# A minibinder against GTP cyclohydrolase 1

The target is a bacterial GTP cyclohydrolase 1, the enzyme that catalyzes the first step of folate biosynthesis. The site consists of an exposed beta strand and the helices and loops on either side of it.

Here is the target: MDQDKIKEGVRLILEGIGEDVNREGLLETPDRIARMYGEIAGGMSQSAEEPLSKRFHVDNNEMVLEKDIVFYSMCEHHMLPFYGKAHVAYIPDGSVVGLSKIARTVEIFAKRLQIQEQLTAQIADAFVEYLKPQGVMVMIEAEHLCMTMRGVKKPGAQTVTYVTRGVFDENEQLQNKFFRLVK

And here is our starting design, a 71-residue minibinder: GPHVAPDTVAIRLTDPDPAEPEAIAIEVARRALAAMAREAAAGLRKPGRRRTRHFLVTPDGIREVTAEELH

Folding the sequences together gives this model.
């Protein structure tokens, strides 16, 4: 990540919107924003292989579900935030990961420039690739600041995305179990 | 392993009914996922092809839309 390039870009944005980049309140803003992108886009350099390789054996392949995983991300269209909750379930095939590794996987993909549909699919596909479960289902519910402060300006609007993989694709009873549990 | 194209259902709730917003999203998702499963069982879906379906929910009803209309 090129900190100097980010700082200069911020100065150009401030000048472009008509600000005085040298006023006291803005002197540190380019540096603060450059550091901020190291945090909010930090998932770009990370792989879900790390958290999802920490597997251990189970004899019972009952559904594993973690709900209400809080996340924050940035929409790639306007670089405005979207944020909400992710719910992740899978049917094991002899292996599981700790609940903290599920939340870590969500965070890795959320800390990128994103589209909510892509975020939902990337989480599911990471489980398929690294944990190899019988199936995965992911739900994300989020508010988008591009909808509340610009464009359509619909306060409270919510976007909900669902992805299934494996046994969840064809098993309505498993899908309905997921829906009942995340409610 | 090879990346399998995602099947995604996206739903926007622009004016949620305070009593029913989660229930509406679940019902839309359930029907869309079941339809996709029936298409796959009938051999009407190509493996590896991305299938994303987008729905807009307003007080006037539920409408399937394009990704552009949702974003």
């Amino acid at each position: 990540m090129d900190q100097d390039k980010i700082k200069e870009g911020v100065r150009l944005i401030l000048e472009g919107i008509g600000e005085d980049v040298n006023r006291e309140g803005l002197l540190e803003t380019p540096d603060r924003i450059a550091r901020m992108y190291g945090e909010i886009a930090g998932g770009m350099s990370q792989s879900a292989e790390e958290p999802l390789s920490k597997r251990f054996h189970v004899d019972n392949n009952e559904m594993v579900l973690e709900k209400d995983i809080v996340f924050y991300s940035m929409c790639e269209h306007h670089m405005l935030p979207f944020y909400g909750k992710a719910h992740v379930a899978y049917i094991p095939d002899g292996s599981v990961v700790g609940l903290s590794k599920i939340a870590r996987t969500v965070e890795i993909f959320a800390k990128r420039l994103q589209i909510q549909e892509q975020l939902t699919a990337q989480i599911a596909d990471a489980f398929v690739e690294y944990l190899k479960p019988q199936g995965v289902m992911v739900m994300i519910e989020a508010e988008h600041l591009c909808m509340t402060m610009r464009g359509v300006k619909k306060p409270g609007a919510q976007t909900v995305t669902y992805v299934t993989r494996g046994v969840f694709d064809e098993n309505e009873q498993l899908q309905n179990k997921f829906f009942r549990l995340v409610k | 392993g090879p990346h399998v194209a995602p099947d995604t259902v996206a739903i926007r709730l622009t004016d949620p009914d305070p009593a029913e917003p989660e229930a509406i999203a679940i019902e839309v998702a359930r029907r869309a996922l079941a339809a996709m499963a029936r298409e796959a069982a009938a051999g009407l879906r190509k493996p590896g092809r991305r299938r994303t379906r987008h729905f807009l929910v307003t007080p006037d009803g539920i409408r399937e839309v394009t990704a552009e209309e949702l974003h």

All the structures and outcomes we discuss reflect a computer model's picture of the interface, and none is measured at the bench.

In the starting design, binder Val9, Ile11 and Leu13 form backbone hydrogen bonds with target Tyr162, Val160 and Gln158, pairing one strand with another. The binder's helix lies across target Phe179, and its second strand and tail reach target Glu117. Each variant is made from the best design so far and compared with it, and its replacements carry forward only if it comes out ahead.

## The helix, the tail and the paired strand

We begin with two replacements in the binder, arginine 30 to valine and histidine 71 to arginine. The calculation disfavors the pair. Originally, Arg30 in the helix rests against target Phe179, while the terminal His71 touches target His77 and hydrogen-bonds to Glu117. The variant cannot be placed on the target with confidence, so we have no new contacts to inspect and cannot divide the blame.

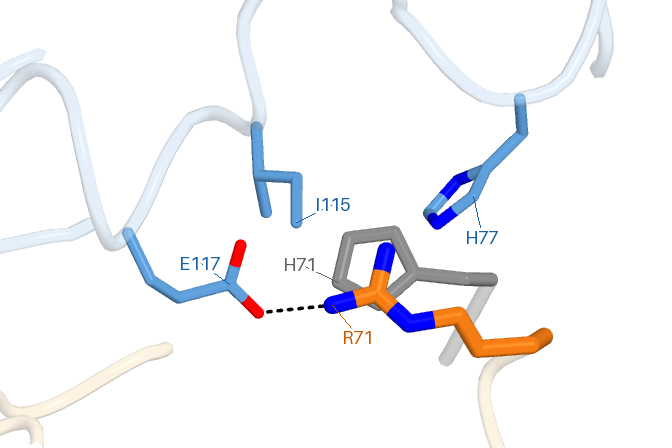
Histidine 71 to arginine near target His77, Ile115 and Glu117, with the old side chain gray, the new one orange and the target residues blue. Throughout, dashed lines are the polar contacts of just the one model drawn; some don't hold up in repeat predictions, and the text doesn't count them.

Next comes arginine 30 to isoleucine alone, which is predicted to diminish binding. Again, no reliable arrangement emerges. Arginine's long, flexible chain can lie along an aromatic ring, and a shorter, beta-branched residue may be unable to meet target Phe179 in the same way.

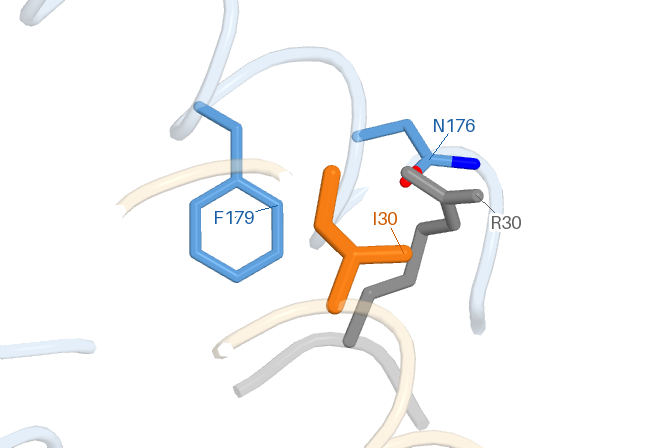
Arginine 30 to isoleucine, overlaid on the earlier design's pose, beside target Asn176 and Phe179.

Changing isoleucine 11 to arginine brings a large predicted loss. Ile11 sits in the middle of the paired strand, its backbone bonded to target Val160 and its side chain against Tyr162. With arginine, the binder's position becomes uncertain. A likely reason is the cost of burying a charge in these nonpolar surroundings.

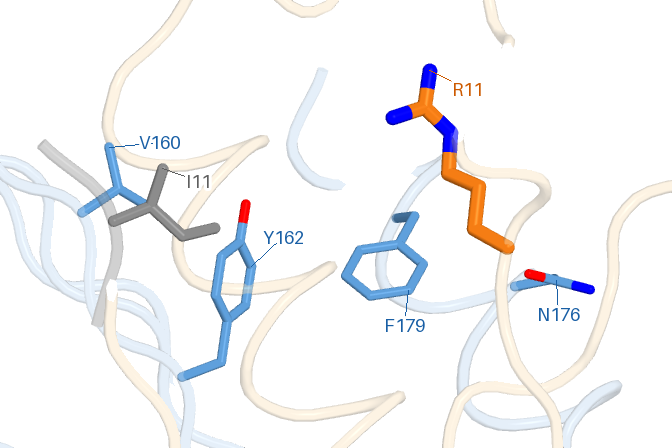
Isoleucine 11 to arginine, overlaid on the earlier design's pose, among target Val160, Tyr162, Asn176 and Phe179.

## The N-terminal loop and the segments that follow

Now take proline 6 to serine. This is strongly favored by the calculation and becomes the best design so far. In the loop before the binder's first strand, proline only grazes target Arg165, whereas serine hydrogen-bonds to Asp169. The whole binder also shifts: Val9 now meets target Tyr162 and Ile11 moves from Tyr162 onto Val160, while Ala10 leaves target Glu117. Both the added hydrogen bond and a less constrained backbone may contribute.

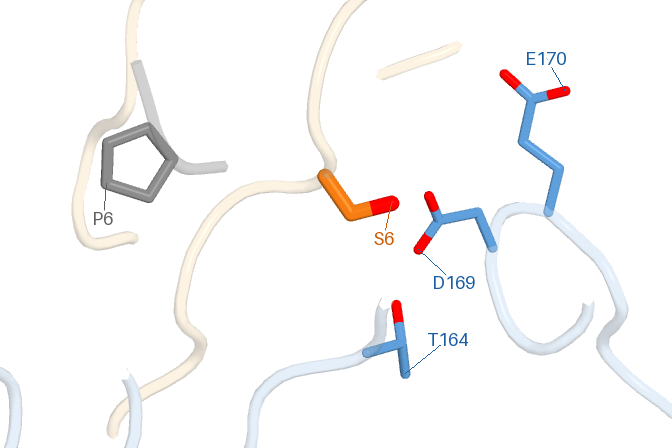
Proline 6 to serine, with the old binder overlaid on the new pose, near target Thr164, Asp169 and Glu170.

Arginine 12 to threonine, together with isoleucine 26 to leucine, is computed to be highly unfavorable. In the strand, Thr12 preserves arginine's contact with target Met147 and its hydrogen bond to Thr159. In the helix, Ile26 touches target Asn176, Phe179 and Arg180, but Leu26 retains only Phe179. The binder moves, and its Ser6 trades target Asp169 for Arg165. That rearrangement may explain the loss, though either replacement could cause it.

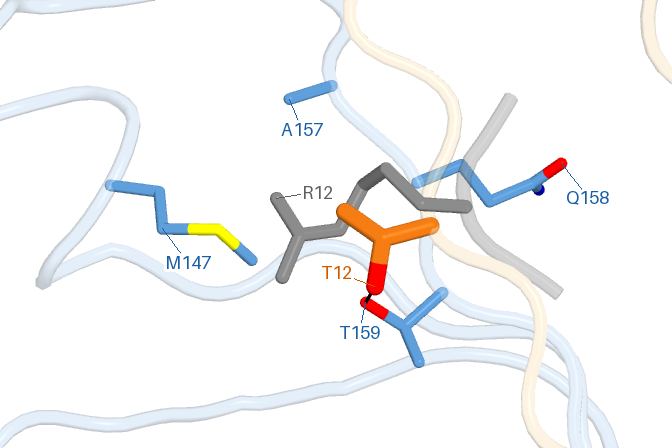
Arginine 12 to threonine beside target Met147, Ala157, Gln158 and Thr159.

## The two flanks of the strand

The following variant combines alanine 25 to leucine with leucine 70 to phenylalanine. It is predicted to boost binding, and we keep both. Ala25 in the helix reaches only target Phe179, while leucine spans Met139, Phe179 and Lys183. In the tail, Leu70 has no lasting partner, while phenylalanine settles against target Thr159. Each covers more of the target, so either could be responsible.

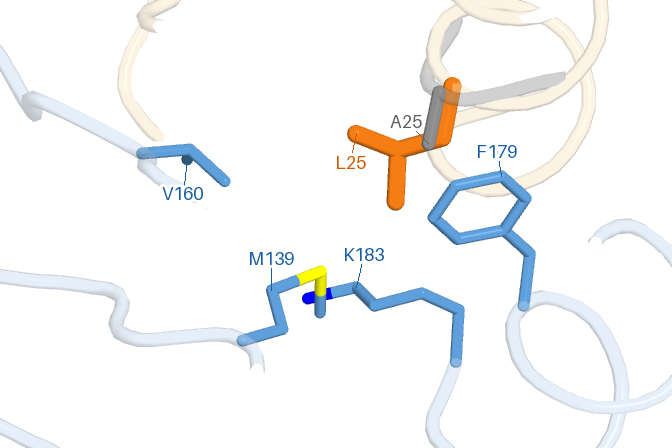
Alanine 25 to leucine among target Met139, Val160, Phe179 and Lys183.

With histidine 54 to tyrosine, the prediction is essentially unchanged. By now this position in the second strand only brushes target Glu117, and tyrosine does likewise. A hydrogen bond between binder His3 and target Asp169 disappears at no evident cost. Histidine stays at position 54.

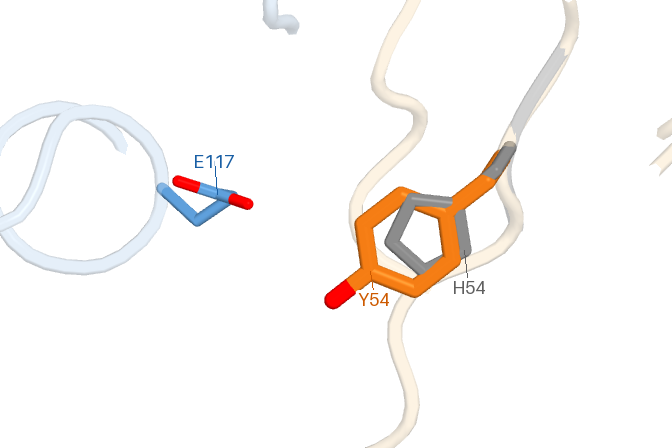
Histidine 54 to tyrosine next to target Glu117.

Proline 21 to valine and leucine 33 to arginine together give a predicted gain, and both carry forward. Position 21 touches target Lys183 either way. Further along the helix, Arg33 keeps leucine's contacts with target Glu170 and Glu172, and adds a salt bridge to Glu172 and a hydrogen bond to Gln175. Matching a positive charge to this acidic patch is a plausible explanation, although arginine is not tested alone. Binder Ile11 also regains its contact with target Tyr162.

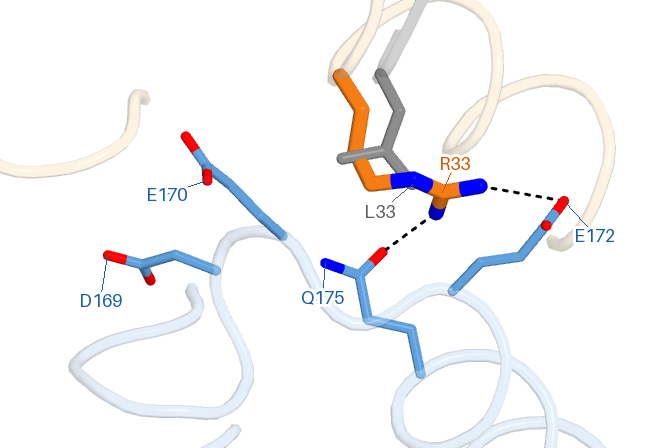
Leucine 33 to arginine facing target Asp169, Glu170, Glu172 and Gln175.

## Around target Glu117 and Thr159

Consider threonine 8 to isoleucine with arginine 50 to lysine, a pair computed to be neutral. In the strand, Ile8 adds target Ala121 to threonine's contacts with Glu117 and Val163. In a binder loop, Lys50 keeps the salt bridge to target Asp125 but gives up both the contact with Ala121 and the close approach to the like-charged Arg165. These differences may offset each other, or simply matter little.

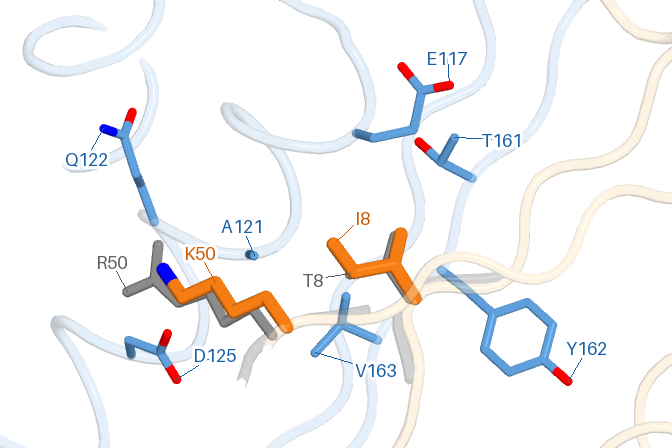
Threonine 8 to isoleucine and arginine 50 to lysine, with target residues including Glu117, Ala121, Asp125 and Val163.

Valine 28 to phenylalanine plus phenylalanine 70 to histidine is predicted to diminish binding sharply. Helix position 28 hardly reaches target Tyr162 with either residue, and His70 largely loses phenylalanine's contact with target Thr159. The strand suffers too: binder Thr8 leaves target Val163, Ile11 leaves Tyr162, and Arg12 loses its hydrogen bond to Thr159. The bulky ring at 28 might crowd the binder's own fold, or the more polar tail might fit poorly. We cannot tell which.

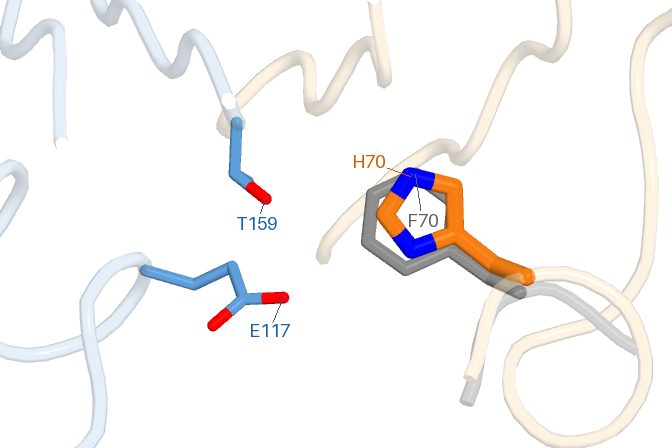
Phenylalanine 70 to histidine near target Glu117 and Thr159.

The calculation is indifferent to alanine 10 to valine combined with isoleucine 26 to arginine. Val10 keeps the strand's contact with target Glu117 and adds Thr161, and Arg26 leans on target Asn176 as isoleucine does. Meanwhile, target Thr159 loses its hydrogen bond with binder Arg12 and its contact with Phe70, perhaps balancing the added packing.

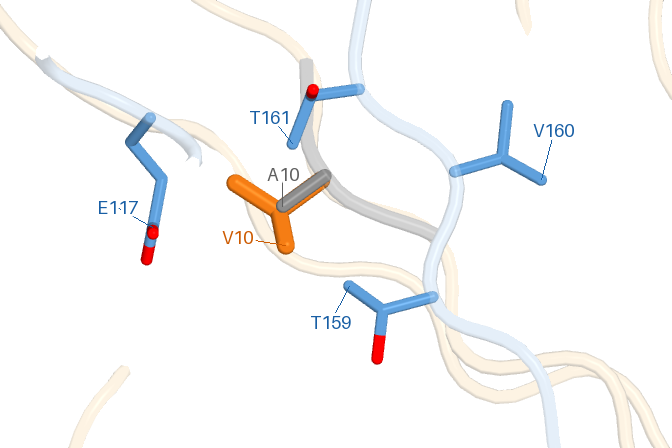
Alanine 10 to valine beside target Glu117, Thr159, Val160 and Thr161.

## Near target Arg165 and Phe179

Alanine 5 to glutamine makes no appreciable difference to the prediction. Alanine scarcely meets target Arg165, whereas glutamine lies against it and hydrogen-bonds to Asp125. On a loop, such a bond may do little more than repay the cost of ordering the side chain and displacing water.

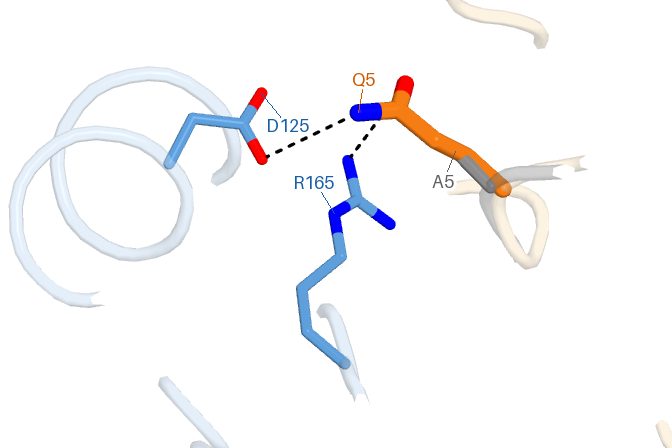
Alanine 5 to glutamine with target Asp125 and Arg165.

Serine 6 to asparagine, paired with leucine 25 to isoleucine, also comes out level. Asn6 retains the backbone hydrogen bond to target Arg165, now bonds to the backbone of Asp169, and adds a bond to Thr164. Ile25 stays on target Phe179 but exchanges Met139 and Lys183 for Val160. Each replacement seems to do roughly its predecessor's job.

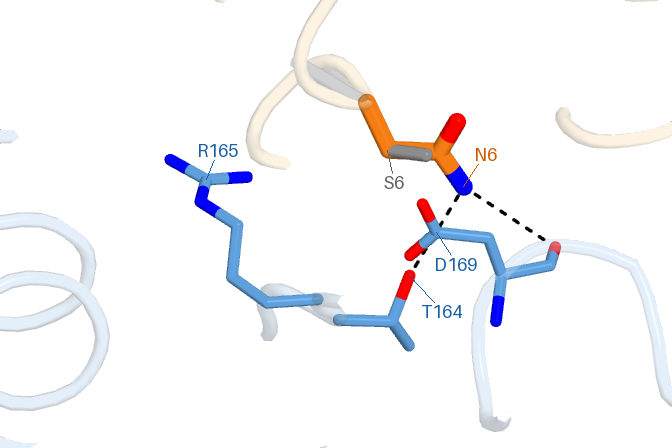
Serine 6 to asparagine beside target Thr164, Arg165 and Asp169.

Threonine 8 to isoleucine now appears by itself, and is computed to be neither favorable nor unfavorable. It again adds target Ala121 to Glu117 and Val163, while binder Thr52 slips off Glu117. The extra nonpolar bulk apparently earns nothing overall, which suggests that Lys50 in the earlier pair is close to neutral as well.

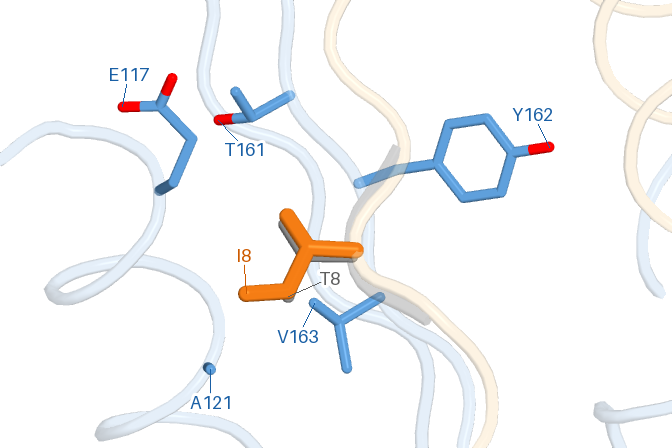
Threonine 8 to isoleucine among target Glu117, Ala121, Thr161, Tyr162 and Val163.

Changing leucine 25 to lysine leaves predicted binding about where it is. Lysine still covers target Met139 and Phe179, swaps Lys183 for Val160, and forms a salt bridge with Glu141. Its hydrocarbon stem probably stands in for leucine while its charged tip finds a partner. Leucine remains in the best design so far.

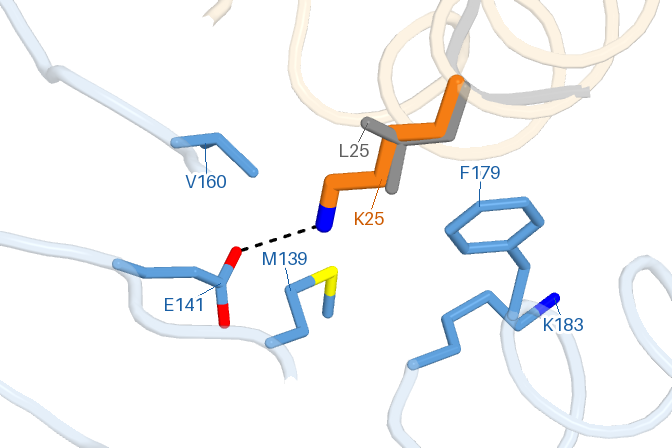
Leucine 25 to lysine with target Met139, Glu141, Val160, Phe179 and Lys183.

## The strand's ends and the neighboring helix

For leucine 13 to phenylalanine with valine 28 to isoleucine, the calculation shows no clear preference. Phe13 keeps the backbone bond to target Gln158 and adds contact with Val160, while Ile28, like valine, only skims target Tyr162. Binder Ile11 and Phe70 lose their packing against target Tyr162 and Thr159, so contact seems mostly to be redistributed.

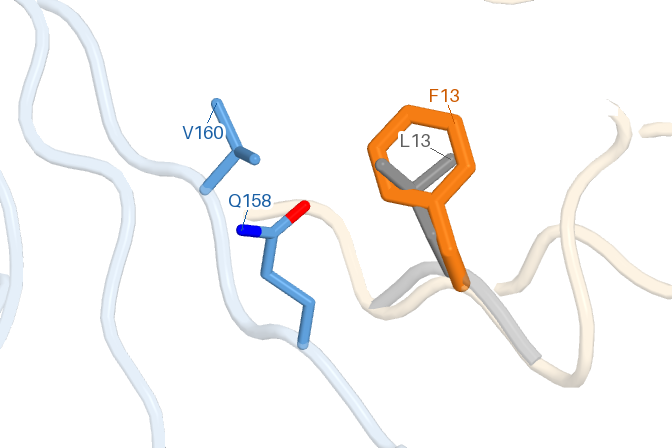
Leucine 13 to phenylalanine next to target Gln158 and Val160.

Valine 9 to phenylalanine with arginine 33 to leucine yields a predicted loss. Phe9 maintains valine's backbone bond and packing with target Tyr162. Leu33 still touches target Glu170 and Glu172 but has neither the salt bridge nor the hydrogen bond to Gln175, and binder Ser6 loses its bond to target Asp169. This fits a useful role for Arg33, though the larger residue at 9 could share the blame.

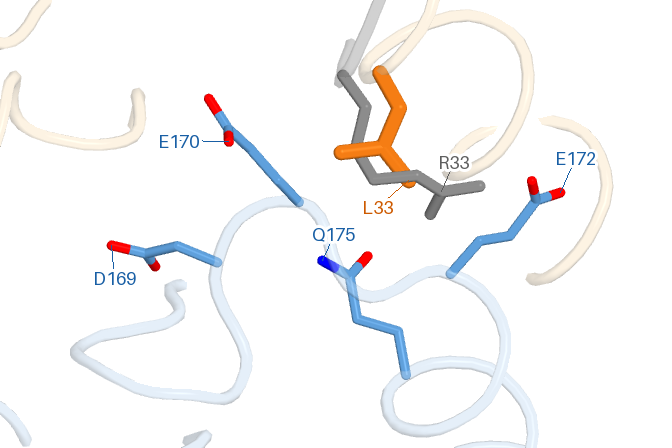
Arginine 33 to leucine facing target Asp169, Glu170, Glu172 and Gln175.

## The whole interface

The best design overall carries Ser6, Val21, Leu25, Arg33 and Phe70. The calculation strongly favors it over the start and models its interface with confidence.

Its sequence is: GPHVASDTVAIRLTDPDPAEVEAILIEVARRARAAMAREAAAGLRKPGRRRTRHFLVTPDGIREVTAEEFH

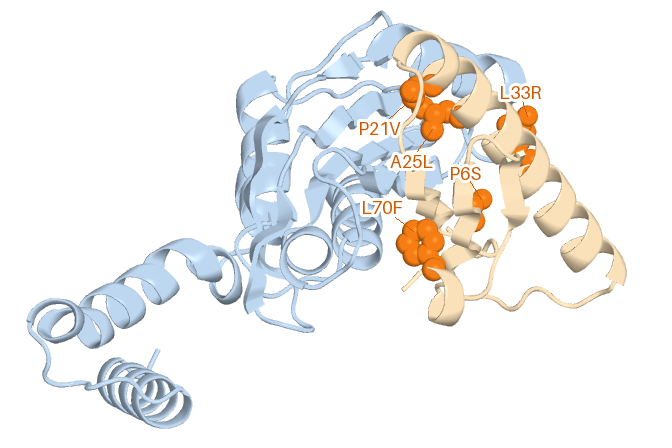
The final complex, with the target pale blue, the binder pale orange and the side chains that differ from the start as orange spheres.

So what does this target want? The predictions favor a binder strand that pairs through positions 9, 11 and 13 with target Tyr162, Val160 and Gln158, with a nonpolar side chain at 11. Just before that strand, they favor a small hydrogen-bonding residue at 6, such as serine or asparagine, within reach of target Asp169.

Along the binder's helix, they favor enough hydrocarbon at 25 to cover target Phe179 and its neighbors, and arginine at 33 facing target Glu172 and Gln175. In the tail, they favor phenylalanine at 70 against target Thr159. These three preferences rest on paired replacements, so they are less certain.

The calculations argue against proline at binder position 6, arginine at 11 and a beta-branched residue in place of Arg30. They also disfavor Thr12 combined with Leu26, and Phe28 combined with His70. Added contacts at binder positions 5, 8, 10 and 13 bring no predicted gain in the variants tried, so judge each new contact together with what happens across the rest of the interface.